The target was phosphoglycolate phosphatase, an enzyme that removes the phosphate from 2-phosphoglycolate. The site was a patch of helices and adjoining loops, and the binder was a nanobody, numbered here sequentially rather than by an antibody scheme. All structures and effects on binding were computed, and none was measured in a laboratory.

Target sequence: MTDASATAVPGLHPRFGDIQGVLFDIDDTLVDLEYAMTTALREVSEHLIPGLDAAGWHAVGRVFTHETSHYYDRYLAGELTFNDQRILRGRAALGRVGVELPEGEELQRWVQAYAEVQHGHVTAFADVAPLLDALDAAGLPYGAVSNNVHDYQRAKLNKADLQRITHLVGTDTVGAAKPEPAIYLEGVRLLGTSPERTLYVGDNRLLDAEGATDAGLVGVWLDRGAALDGDFTGLRIAGLGELLRPLATANKGSQGRG

Starting nanobody: EVQLLESGGGEVQPGGSLRLSCAASGFTFSSYAMSWYRQAPGKQREWVSVIILDGSTIYAESVKGRFTISRDNAKNTLYLQMSSLRAEDTAVYYCVRIELIGAGGTYRTRKYWGQGTLVTVKP

Backbone model:
């Protein structure tokens, strides 16, 4: 038995039950995609409105990422191309501050620049690495499941320095997307665990928490915004550190760190 | 037009076996993941199994070890071999084509359903 009392590493919090492994969503769970999107929008567009202050860019970013015209849904429905939905969202957001995106070749350069800059801002949330360190120390397997193509999401994880997440399920892995049970259950198979003893953690209440629960896993809604949503009665956390059991003694835990 | 025609249902004693078939037409069969769902009387439809493009198979826990999904791409046919049947396996079984909708972003699943074939396991 390792002497965990001298360098205590927390196990999972007992509120989640007797857990054998953990599966994660990627976007806005492990990787701060909203940050990457809003930062890229500003960097590729700020020359179009010199002097817009930080509050103005925050408002533009919110319109871009939390759009109300459902352009992304229309893309998923086949009504718009991927680039069309991005252009329309950019126009809606920048239009609020009086900016019109260019046309023709200049628009195409904006589209390409946005995609490149967004990719360059892909980073993990700060609470990810400490959690994965604790899971490794506890000998608990973990992996990721995404409603996107496996190789694309693998590249994203690599860019975010999350190569250590070796188990990954994409939609092309099983030919299905969340909330179809097959996608969660393939994740369970890769971990070598049972569904009822596998956490599924993600920021989408319906697709991650409820969908995984319906497939027999232990779904956890990661609500980083800490919204006061009174009608959700399942397991809910505001940050990944809440998955871990608090250390038994702070004195022992602070010896090696100060 | 996508057509999925199930066959092979019927009555069987507990512990018995049946093989379901699903003849597919109107699409490139080998390009799609194919699945079985079932619906017991008075219950919601539940997923049973899927076979994906590389031939890998995934099963609901309630049927794992008893049911085997397979496909023959040359015959455009999906199969479900059922063994060790139990009363709770009594249901209408549906052949389902799984289609992913989306590109370069978030994907969703669209399902195309057959008419179903009834399996009755005598009590």

At the start, the nanobody's CDR3 ran along the target's loops at Asn147 to Val149 and Gly175 to Ala177, and reached the helix carrying Tyr72, Tyr75 and Leu76. CDR2 and the framework lay against the target around Val174 and from Glu180 to Glu186.

## Ile58Tyr

In this model, Ile58Tyr in CDR2 appeared to leave the nanobody better at binding the target. Isoleucine had rested against the target's helical Leu185 and Glu186. Tyrosine kept both contacts, reached Ala182 and formed a hydrogen bond to Glu186, while the binder's Ile98 gained a contact with the target's Glu180. A ring tipped with a hydroxyl plausibly suited a surface where nonpolar side chains adjoin a carboxylate. The replacement was carried forward.

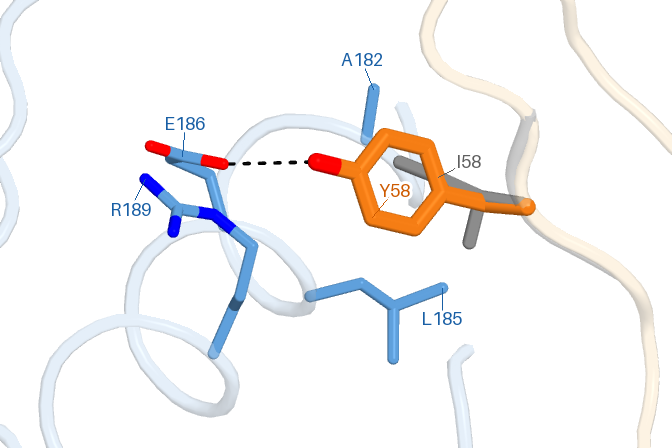
Ile58Tyr, with the old binder laid onto the new pose, showing the old side chain in gray, the new one in orange and the target's Ala182, Leu185, Glu186 and Arg189 in blue. The close-ups each come from a single predicted structure, whose polar contacts are dashed; some don't hold up in repeat predictions, and the text doesn't count them.

## Gly104Ser

The predicted affinity with Gly104Ser, in CDR3, trailed far behind that of the best design so far. Glycine had only grazed the target's Phe82, and the mutant could not be placed reliably on the target. With so little contact to lose, the likelier cause was the loop's shape, since glycine allows backbone angles that other residues resist. Gly104 stayed.

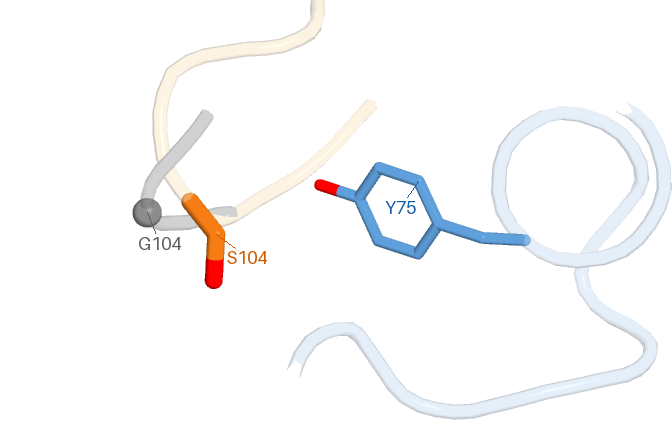
Gly104Ser beside the target's Tyr75.

## Gly104Tyr

The Gly104Tyr mutant was predicted to be less able to bind than the best design so far. Its ring settled against the target's Phe82, and the binder's Ala103 leaned on the target's Tyr75. However, the binder's Ile98 and Thr106 lost their respective contacts with Glu180 and Asn147. The new packing may have repaid part of the cost of losing glycine's flexibility, which would explain why tyrosine fared less badly than serine. It was not kept.

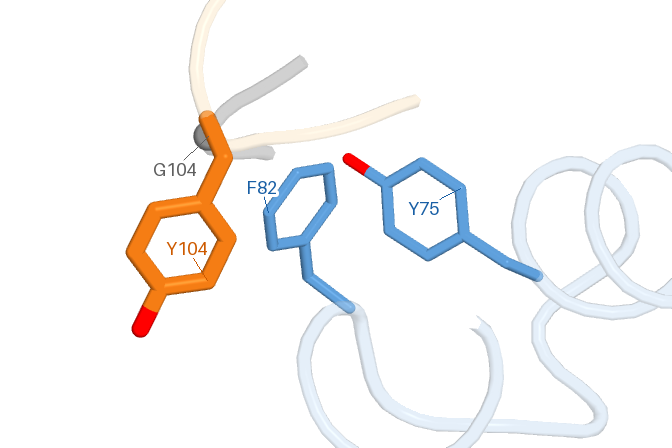
Gly104Tyr with the target's Tyr75 and Phe82.

## Val50Gln and Tyr107Thr

What Val50Gln in CDR2 and Tyr107Thr in CDR3 together did to predicted binding was strengthen it over the best design so far. Glutamine lay against the target's Ala182, as valine had. Threonine preserved the backbone hydrogen bonds to the target's Asn147 and the contact with Thr171, but gave up Asn148 and Val149. The binder's Ile98 also parted from the target's Glu180. These contacts did not explain the gain, and this mutant alone could not assign it to either replacement. Both were carried forward.

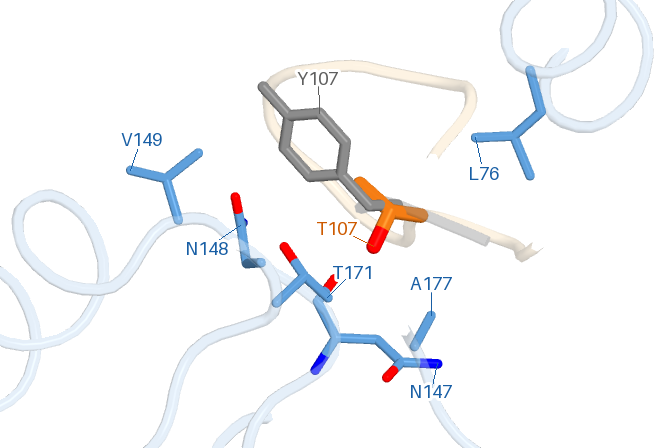
Tyr107Thr among the target's Asn147, Asn148, Val149 and Thr171.

## Gly105Val

Set against the best design so far, Gly105Val in CDR3 underperformed in predicted binding. The glycine backbone had hydrogen-bonded to the target's Tyr72 and Asn148, whereas valine simply pressed against Asp27 and Asn148. Its neighbours suffered too: the binder's Thr106 lost its backbone bond to Tyr72, and Thr107 its main-chain pairing with Asn147. A branched side chain probably pushed this stretch out of register, and the mutant was dropped.

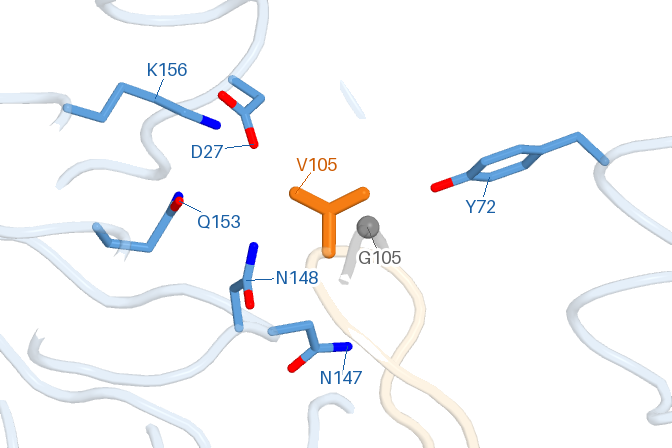
Gly105Val with the target's Asp27, Tyr72, Asn147 and Asn148.

## Leu100Asp

In the model, Leu100Asp in CDR3 appeared to bind far worse than the best design so far. Leucine had covered the target's Thr171, Gly175, Ala176 and Ala177, and with aspartate no dependable pose emerged. Those small, uncharged residues offered little to compensate a carboxylate stripped of water, so the shorter, charged side chain was probably a poor match. Leucine was retained.

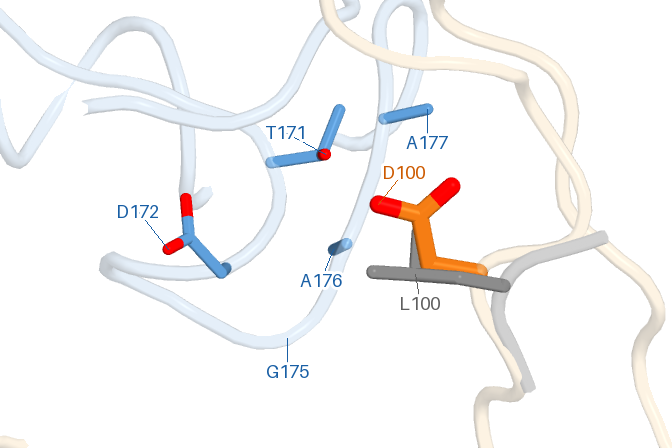
Leu100Asp laid onto the earlier design's pose, near the target's Thr171, Asp172, Gly175, Ala176 and Ala177.

## Tyr58Phe

The computed affinity with Tyr58Phe fell far below that of the best design so far. Tyrosine had spanned the target's Ala182, Leu185 and Glu186, but the mutant had no convincing placement. Phenylalanine lacks only the hydroxyl, which pointed to the hydrogen bond with Glu186 as an important part of tyrosine's contribution. Tyr58 stayed.

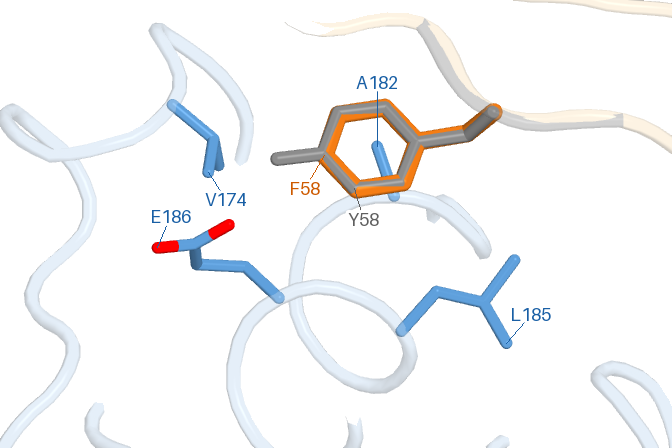
Tyr58Phe superposed on the earlier design's pose, with the target's Val174, Ala182, Leu185 and Glu186.

## Tyr58Val

The Tyr58Val mutant was predicted to be much less able to bind than the best design so far. Its position on the target was uncertain, and valine could supply neither the bond to the target's Glu186 nor the ring's reach. Tyrosine was therefore kept, having outranked every nonpolar residue tried here. Still, the starting design had docked with isoleucine, so the missing bond did not fully explain the size of these losses.

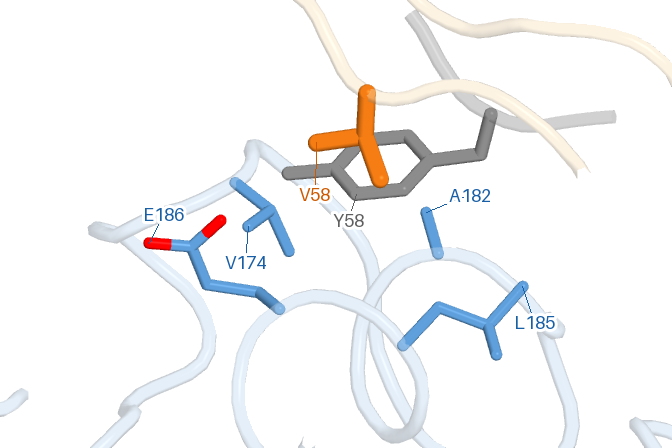
Tyr58Val facing the target's Ala182, Leu185 and Glu186.

## Thr107Tyr

The effect of Thr107Tyr, which restored the starting residue, was to strengthen predicted binding beyond the best design so far. Both residues made the backbone bonds to the target's Asn147 and touched Thr171, but tyrosine also lay across Asn148 and Val149. That broader packing probably accounted for the gain, and the replacement was carried forward.

This mutant also clarified the earlier pair. It differed from the Ile58Tyr design only by Val50Gln, so glutamine had evidently helped enough to outweigh a cost from threonine.

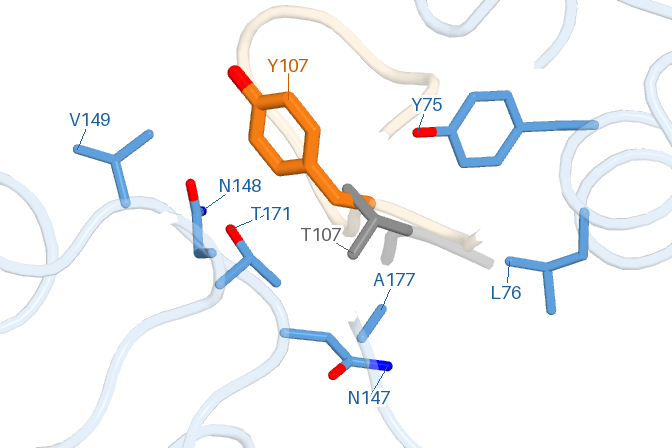
Thr107Tyr against the target's Asn147, Asn148, Val149 and Thr171.

## Ile52Phe

Compared with the best design so far, Ile52Phe in CDR2 underperformed badly in predicted binding. Isoleucine had sat against the target's Val174, and the model found no trustworthy arrangement with phenylalanine. Both are hydrophobic, so the trouble was presumably shape, with too little room for a rigid ring. Ile52 was retained.

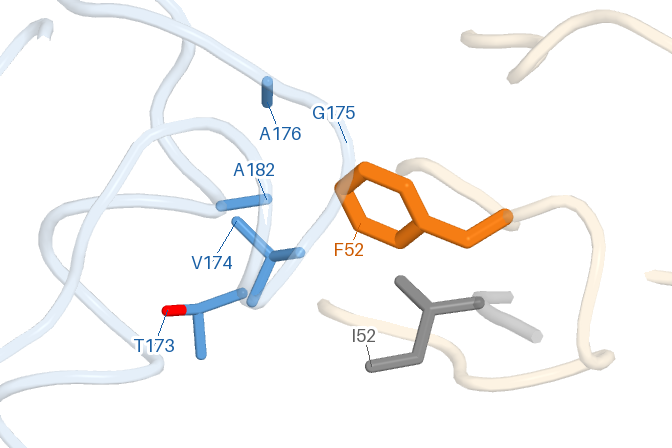
Ile52Phe near the target's Thr173, Val174 and Gly175.

## Ile98Lys and Tyr107Phe

As modelled, Ile98Lys with Tyr107Phe, both in CDR3, left the nanobody far worse at binding than the best design so far. Lysine exchanged isoleucine's contact with the target's Ala176 for a salt bridge to Glu180. Phenylalanine kept tyrosine's packing and the main-chain pairing with the target's Asn147, but lost the other backbone bond to that residue.

The binder's Tyr37 and Lys111 already engaged Glu180, so another partner may have added little for the packing it cost. Neither replacement was tried alone, however, so the blame could not be divided, and neither was kept.

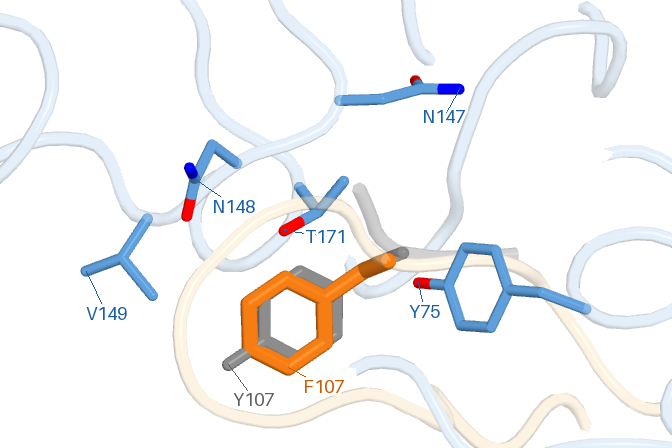
Tyr107Phe with the target's Asn147, Asn148, Val149 and Thr171.

## Gly105Thr and Arg108Thr

The predicted affinity conferred by Gly105Thr and Arg108Thr in CDR3 lagged far behind that of the best design so far. Thr105 kept the backbone bond to the target's Asn148, hydrogen-bonded to Tyr72 and touched Phe82. Thr108 lost arginine's contact with the target's Leu76 and merely brushed Ala177. Lost reach at 108 could have been responsible, as could strain from branching at 105, in keeping with the valine result. The two were not separated, and both were discarded.

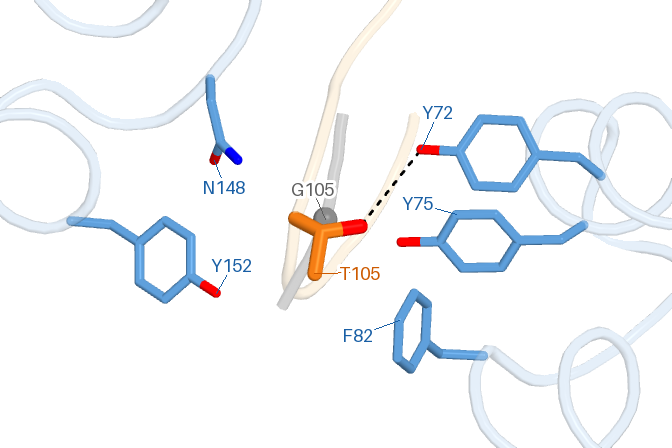
Gly105Thr among the target's Tyr72, Tyr75, Phe82 and Asn148.

## Thr109Val

The Thr109Val mutant, in CDR3, was computed to be far less able to bind than the best design so far. Threonine had hydrogen-bonded to the backbone of the target's Ala177 while resting on Glu180, and valine yielded no reliable complex. The two are almost the same size, with a methyl in place of the hydroxyl, so losing that bond was the likely cause. Thr109 stayed.

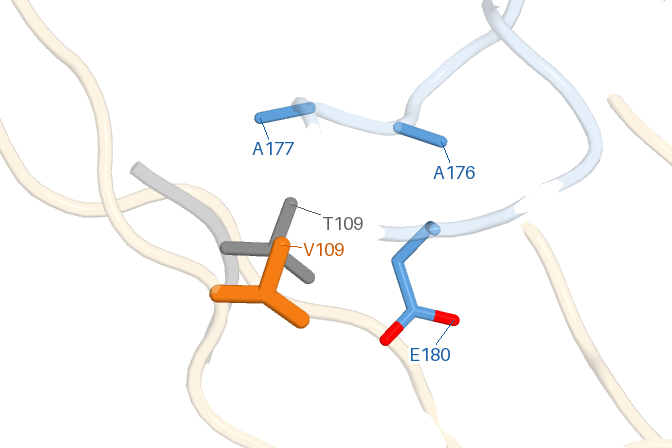
Thr109Val beside the target's Ala176, Ala177 and Glu180.

## Arg108Lys

What Arg108Lys in CDR3 did to predicted binding was leave it about level with the best design so far. Lysine lay against the target's Leu76 just as arginine had, suggesting that a long aliphatic stem served here and the guanidinium group was dispensable. With no clear gain, arginine was kept.

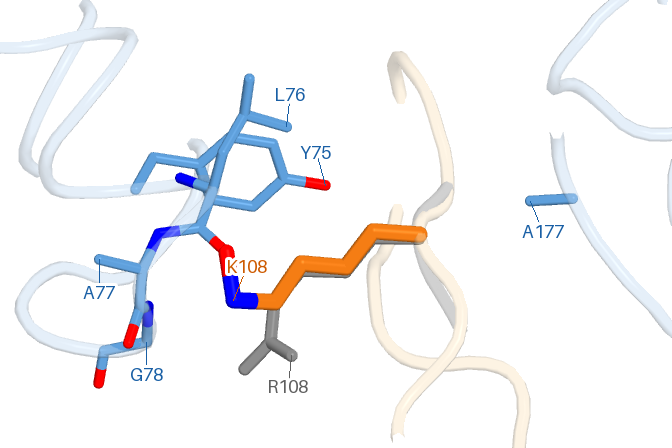
Arg108Lys next to the target's Tyr75, Leu76 and Ala77.

## The best design and what the target wanted

The best design overall came from the Thr107Tyr step and differed from the start by Val50Gln and Ile58Tyr. Its predicted binding was far better than the start's, and its interface was modelled with confidence. In that complex, the binder's Gln50 hydrogen-bonded to the backbone of the target's Val174, a possible reason for its advantage over valine.

Final nanobody: EVQLLESGGGEVQPGGSLRLSCAASGFTFSSYAMSWYRQAPGKQREWVSQIILDGSTYYAESVKGRFTISRDNAKNTLYLQMSSLRAEDTAVYYCVRIELIGAGGTYRTRKYWGQGTLVTVKP

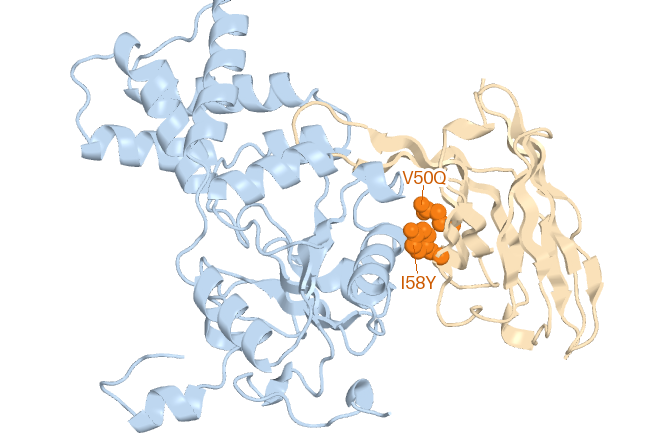
The final complex, with the target in pale blue, the binder in pale orange and the side chains from Val50Gln and Ile58Tyr as orange spheres.

The predictions favored well-placed polar groups on the binder: tyrosine at 58 for the target's Glu186, glutamine at 50 and threonine at 109 for its backbone, and Tyr37 and Lys111, which were never varied, around its Glu180. Between these they favored aliphatic side chains, with the binder's Ile52, Leu100 and probably Ile98 covering the target from Val174 to Ala177. Along CDR3 they preferred glycines at 104 and 105, tyrosine at 107 over the target's Asn147 loop, and either arginine or lysine at 108 against its Leu76.

They argued against removing the hydroxyl at binder position 58 or 109, putting an acid at 100 or a ring at 52, and giving either glycine a side chain, even one that made new contacts.